Substitutions at an antibody interface with FlgN

The starting design is an antibody Fv that sits across a mostly helical surface of its target, the flagellar protein FlgN from Cytophagales.

Target: MQPRPLPALQQLQQLHDQLLGLSAYLAADQQVMLRLCREAPAELTRLAGLGLTEGWRRQVRASQELLELACREAAQPQPQWQLVLSALKGALYPWAHLPPPRREPFNPVGPHF

Starting design: VH: QVQLQQSGAELVKPGASVKLSCKASGYNFLSSWLQWVKQRPGQGLEWIGEISPLFGIINYNQKFKGKATLTVDTSSSTAYMQLSSLTSEDSAVYYCANNGFILAYWGQGTTLTVSS VL: DVVMTQTPLSLPVSLGDQASISCRSSQSLVNSSGNNLLHWYLQKPGQSPKLLIYKASNRQSGVPDRFSGSGSGTDFTLKISRVEAEDLGVYFCSQTRGQPYTFGGGTKLEIK

Co-folded model of the target and the binder:
């Protein structure tokens, strides 16, 4: 009945999916980015609470920092929406793909947790 | 207006390395991801990878891991791609482009010829 | 990798004709928000590619309304209602549904 082991990870993957193809210049896409800024922090907090490896915790912290940047910028009177999009992409991308085999080349923000 | 000015044509020998450049102007270089695309005659377009100038995050097409190395110099608003261990298969026009997921702005391309 | 297949490879036309170019993907390009992550580019002779249509049907700023995109899922079409000389070149579709991002093989639009 429970085929997915980490609901927070599944939710972050759904948020990343909604990010794909967004334009910084479309008002509807800006609204999607605002929603992502509201929803993603709780999921990252849940992943941090799992207490997995140190690599996992470092990646959660890195994603949280990028998400905080995106959210602060989105709250400005005239947001730089390209910066918001760029930071959201950096925060969410590592969670979109499961960790590769341990023999894969190092990726500074990659999934090798 | 957004401009991506690429370095000039290169003629190099097999086995060498080359570093191609892409200088950005007309927008905040730090605010968007920059993409690299390869075009060989008759082979169409291939996505090489992308880099975030602000965060230093790089995503490669698996096909180009070990071949291409992406870097940026934020002080000069310039992105670089180094291609190593060159073969004739690397002869192509290489483009830089932005932004994010949709490539609205492209450089003029750099022609690389690898000839013995 | 998502394979993008374009037809025809070459499309000879007379000026004023309607032109239609097909792009098919090996996987659905629809995301969870219902957006089709399929884009069209034109590369005129001697130039770099230029974005025409994004997310299947949205014209980029400055693109004439004779260009239209349609389709969803795996099957997409670019139409030019009245071909003009400046429309000649190679048309590419591309997908950003997943990395690596991939392109169709191109369709050359040329005067017969």

All structures here are computed, and every outcome is a prediction from a modelled interface, not a measurement. Binder residues carry H: for the heavy chain or L: for the light chain, and residues without a prefix belong to the target. Numbering runs sequentially along each chain, not by an antibody scheme.

The heavy chain covers the helix from Q82 to Y93, where H:W33 rests against S86 and K89, and H:E50 forms a salt bridge with K89. H:F55 reaches L66 and L69, while H:F101 lies between K89 and the stretch from L19 to G21. The light chain meets D17 through hydrogen bonds and a salt bridge, and touches L20 through L:L37.

What happens when H:S32D and H:L34M are made together in CDR-H1?

Result: The modelled interaction gets stronger. The aspartate lies against Q82 as the serine did, and neither leucine nor methionine at H:34 makes steady contact with the target. Elsewhere, H:F101 gains a contact with L85. An indirect adjustment of the loops is plausible, but neither substitution can be credited alone. Both are carried into the working design, the best so far and the basis for each comparison.

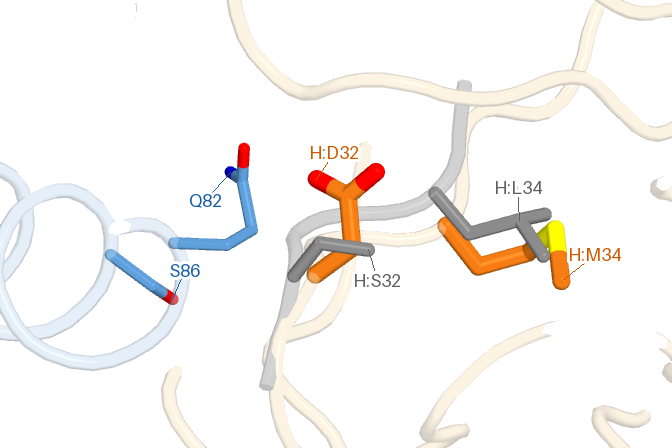
H:S32D and H:L34M near Q82 and S86, with old side chains in gray, new ones in orange and target residues in blue. Dashes in these pictures mark polar contacts in a single prediction; only those that persist from model to model count as bonds in the text.

How does L:L37I, in CDR-L1, compare with the working design?

Result: It weakens the modelled interaction and is not kept. Leucine touches L20, while isoleucine touches both L20 and G21. The two are equal in size and similarly nonpolar, so branching closer to the backbone may fit less well here, although the contacts show no obvious loss.

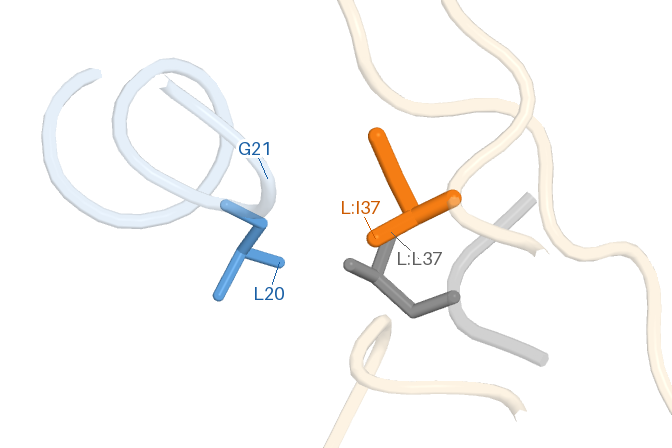
L:L37I beside L20 and G21.

What comes of pairing H:F101Y in CDR-H3 with L:R97K in CDR-L3?

Result: The modelled interaction gets weaker, and the pair is dropped. Tyrosine keeps the phenylalanine's contacts with L20, L85 and K89 but loses L19. Lysine preserves both the salt bridge to D17 and the contact with L20. A hydroxyl may be unwelcome among the target's leucines, though the lysine could also contribute.

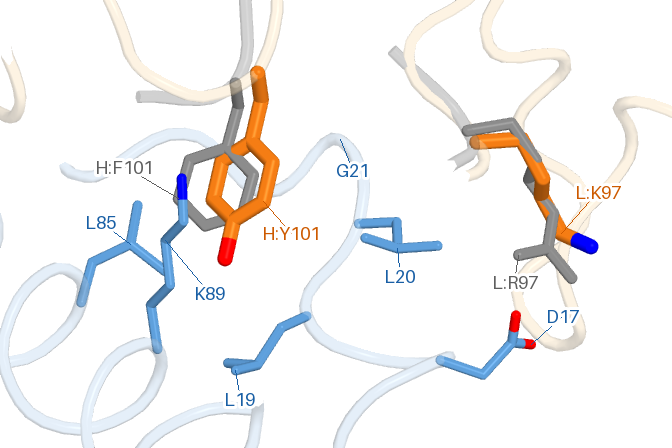
H:F101Y and L:R97K with D17, L19, L20, G21, L85 and K89.

What do the tryptophans of H:F55W in CDR-H2 and L:N35W in CDR-L1 do?

Result: They make the modelled interaction much weaker, and neither stays. H:W55 retains contact with L66, L69 and A87 and adds a hydrogen bond to the S86 backbone. L:W35 lies against G21 and L22, whereas the asparagine only grazed L20. Meanwhile Y93 gains a contact with H:I57 but loses its hydrogen bond to L:Q99. The larger rings may shift how the antibody sits, but their separate effects are unknown.

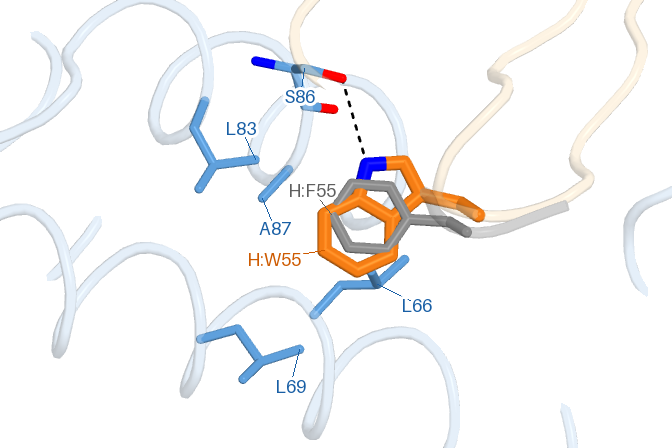
H:F55W among L66, L69, L83, S86 and A87.

What if H:G100D, in CDR-H3, accompanies L:L37I?

Result: The modelled interaction is weaker, so the working design stands. The glycine's backbone hydrogen bond to K89 gives way to an aspartate contact with S23. L:I37 again touches L20 and G21, and L:N31 settles against D17. Because L:L37I is unfavorable by itself, the aspartate's own effect remains unclear.

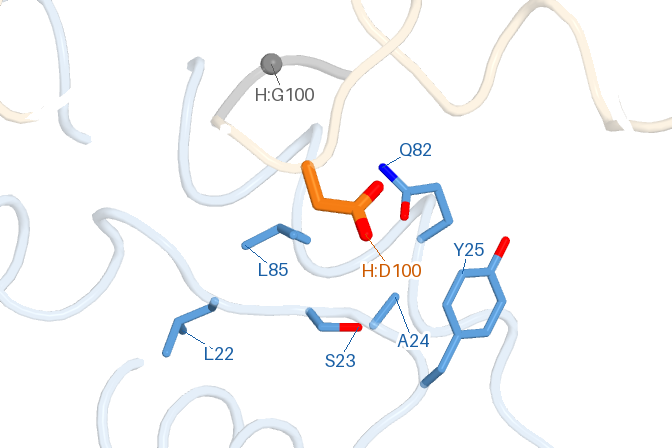
H:G100D with L22, S23, A24, Y25, Q82 and L85, the old binder laid onto the new pose.

How does a design with H:F101L and L:R97L fare?

Result: Its modelled interaction is far weaker, and it is set aside. No reliable placement on the target emerges, so the new contacts cannot be described. The substitutions remove the aromatic ring that met L19, L20, L85 and K89, along with the charge that paired with D17. Either loss, or both, could be responsible.

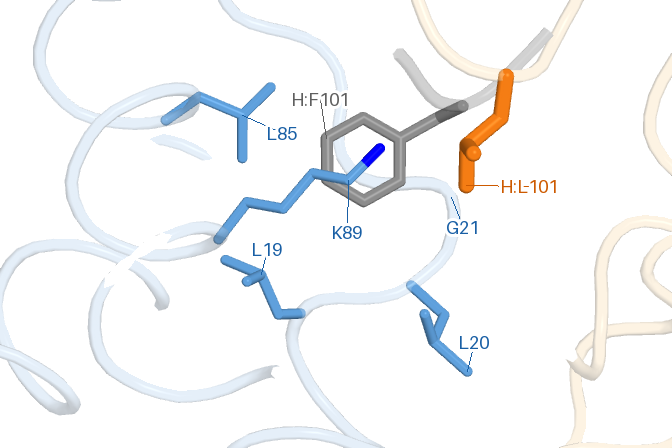
H:F101L with L19, L20, G21, L85 and K89, the variant laid onto the earlier design's pose.

What follows from L:N35L together with L:R97Y?

Result: The modelled interaction is essentially unchanged, and the pair is not adopted. Leucine only brushes L20, like the asparagine before it. Tyrosine stays against L20 and replaces the salt bridge to D17 with a hydrogen bond. S86 loses a hydrogen bond to H:W33 and gains one to the H:S31 backbone. This suggests that a neutral hydrogen-bonding group can serve at L:97, at least in this pairing.

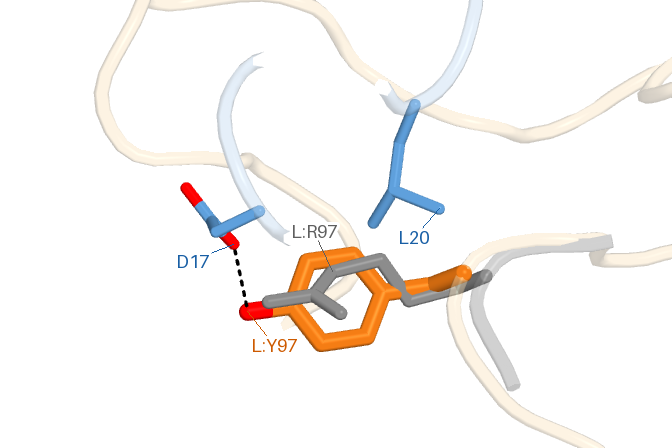
L:R97Y beside D17 and L20.

What is the effect of the polar substitution L:L37Q?

Result: The modelled interaction gets much weaker, and leucine stays. Glutamine still touches L20 and adds hydrogen bonds to the backbone of L20 and G21, while L:Y54 picks up L26. The new bonds may fail to repay the cost of taking an amide out of water and placing it against a leucine.

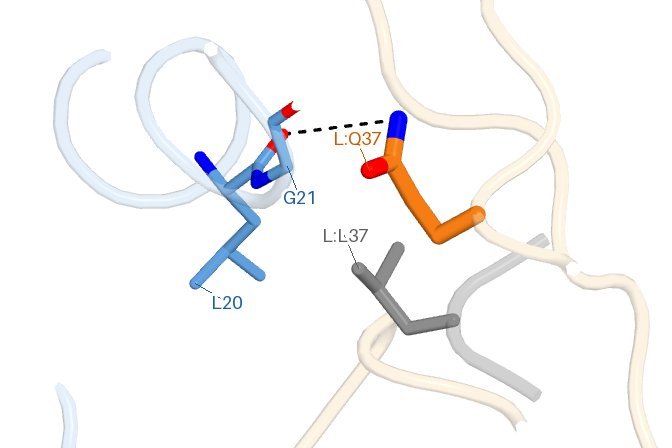
L:L37Q beside L20 and G21.

And what of the shorter amide, L:L37N?

Result: This also weakens the modelled interaction and is discarded. Asparagine keeps the L20 contact and bonds to the G21 backbone, but L:K55 loses its own hydrogen bond to that backbone, and H:G100 loses its bond to K89. Taken together, the variants at L:37 suggest that both the shape and the nonpolar character of leucine matter.

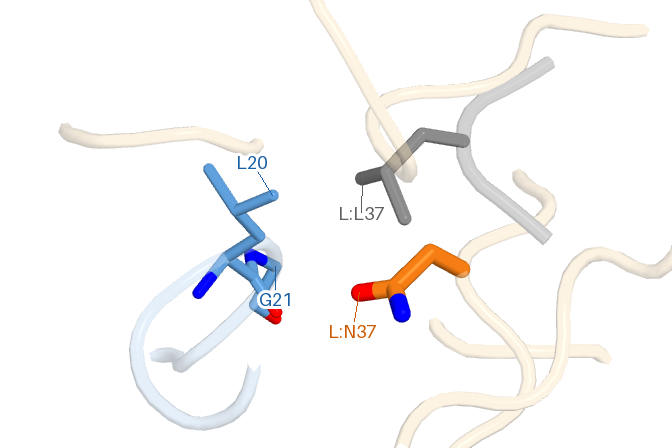
L:L37N beside L20 and G21.

What happens when charges enter through L:N31D in CDR-L1 and L:Y101R in CDR-L3?

Result: The modelled interaction weakens sharply, and neither is retained. L:N31 bonded to the D17 backbone, whereas the aspartate hardly reaches D17 and Q18. The tyrosine only skimmed K89, and the arginine puts a positive charge close to it. The H:G100 bond to K89 disappears, though L:Y54 gains L26. Each new charge lands near one of the same sign, so repulsion is a likely cause, with the share of each unknown.

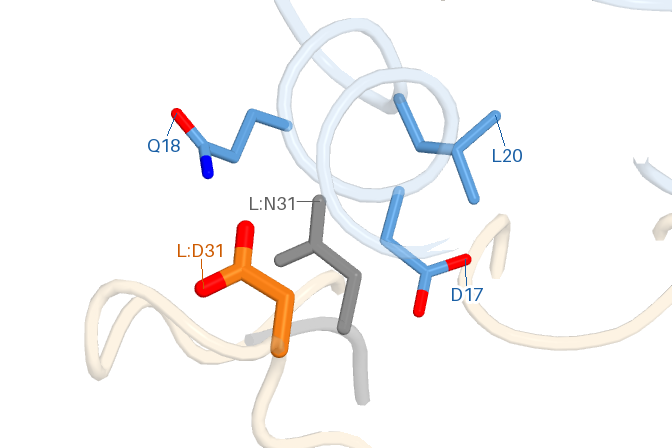
L:N31D near D17, Q18 and L20.

What does H:G100I do on its own?

Result: It strengthens the modelled interaction and joins the working design. The backbone hydrogen bond to K89 survives, and the new side chain nestles against L85, S86 and K89. H:F55 also gains contact with S86. Isoleucine probably fills space along the helix that glycine left empty, covering L85 and the hydrocarbon part of the lysine.

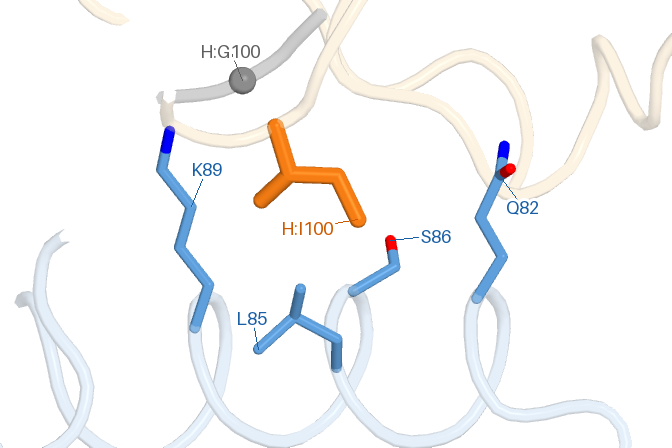
H:G100I with Q82, L85, S86 and K89.

How does a ring at the same position, H:I100F, compare?

Result: The modelled interaction holds about level, so isoleucine remains. Phenylalanine keeps L85 and S86 and reaches Q82, but gives up both the contact and the backbone bond with K89. Elsewhere, L:N31 gains a hydrogen bond to the L20 backbone and H:S31 loses touch with L83. The position appears to accept nonpolar bulk in more than one shape.

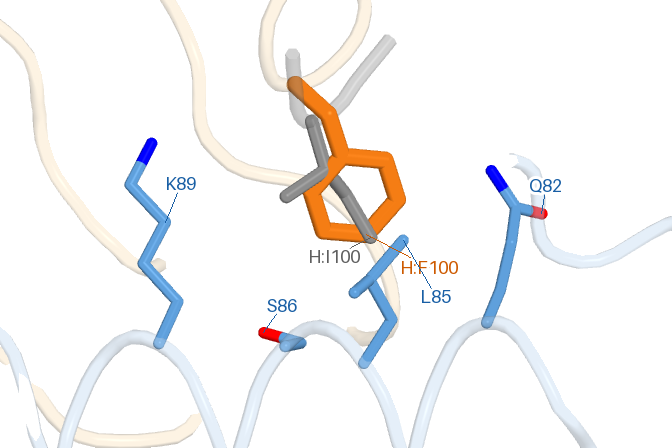
H:I100F with Q82, L85, S86 and K89.

What is the outcome of L:S33N in CDR-L1?

Result: There is no clear change in the modelled interaction, and serine is kept. Where serine scarcely met Q18, asparagine rests against it and bonds to its backbone. L:N31 also bonds to the L20 backbone. These polar contacts may simply replace bonds to water, leaving little net gain.

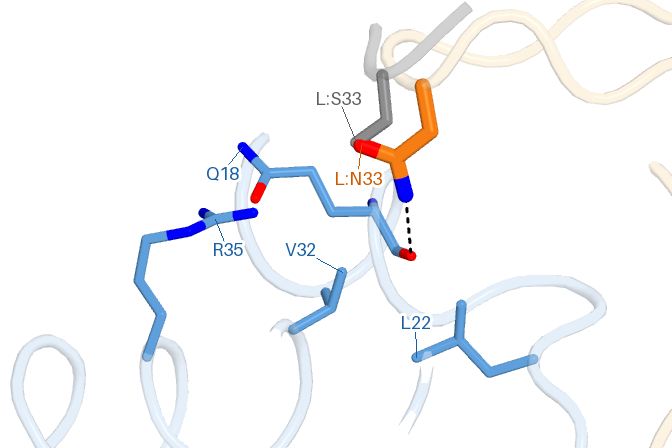
L:S33N with Q18, L22, V32 and R35.

What does H:S31Y do in CDR-H1?

Result: The modelled interaction gets stronger, and the substitution is carried forward. Tyrosine keeps the contacts with Q82 and L83 and extends to Q80. The serine's backbone hydrogen bond to S86 is lost, as is the bond from H:W33 to the S86 backbone. The broader surface of the ring seems to outweigh those losses.

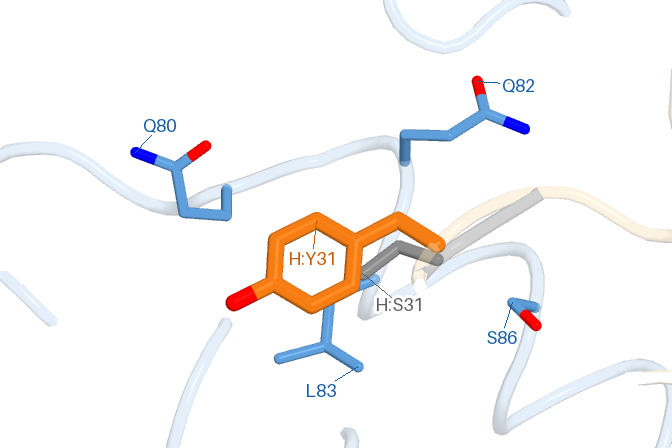
H:S31Y with Q80, Q82, L83 and S86.

The best design overall carries H:S31Y, H:S32D, H:L34M and H:G100I, with the light chain unchanged. Its interface is predicted with confidence, and its modelled interaction is much stronger than that of the starting design.

Final design: VH: QVQLQQSGAELVKPGASVKLSCKASGYNFLYDWMQWVKQRPGQGLEWIGEISPLFGIINYNQKFKGKATLTVDTSSSTAYMQLSSLTSEDSAVYYCANNIFILAYWGQGTTLTVSS VL: DVVMTQTPLSLPVSLGDQASISCRSSQSLVNSSGNNLLHWYLQKPGQSPKLLIYKASNRQSGVPDRFSGSGSGTDFTLKISRVEAEDLGVYFCSQTRGQPYTFGGGTKLEIK

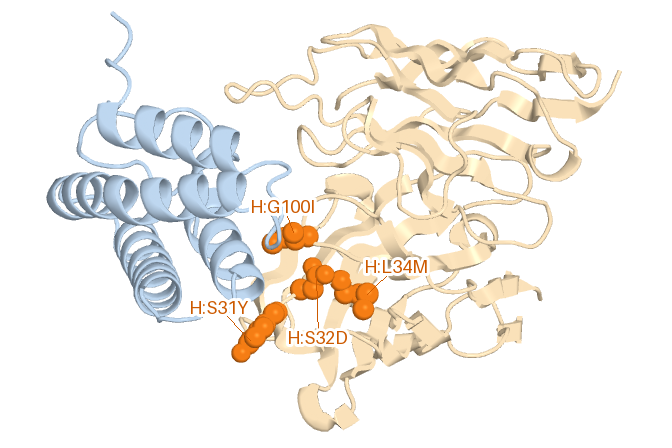
The whole final complex, with the target in pale blue, the binder in pale orange and side chains that differ from the start as orange spheres.

The predictions favor a binder that covers the target from Q80 to K89 with well-fitting side chains: tyrosine at H:31 and a nonpolar residue, isoleucine or phenylalanine, at H:100. H:D32 and H:M34 help as a pair, for uncertain reasons. Against the target's leucines, the predictions favor leucine at L:37 and keeping phenylalanine at H:55 and H:101, although those rings are only tested alongside other substitutions.

Around this core, the best design keeps H:W33 against S86, H:E50 paired with K89 and L:Q99 bonded to Y93. D17 is met by L:N31, L:S32 and L:R97, and tyrosine appears tolerable in place of that arginine. The predictions argue against amides or isoleucine at L:37, against jointly placing like charges near D17 and K89, and against tryptophans at H:55 and L:35 together or leucines at H:101 and L:97 together. On this surface, a well-placed side chain along the helix does more for predicted binding than an added hydrogen bond.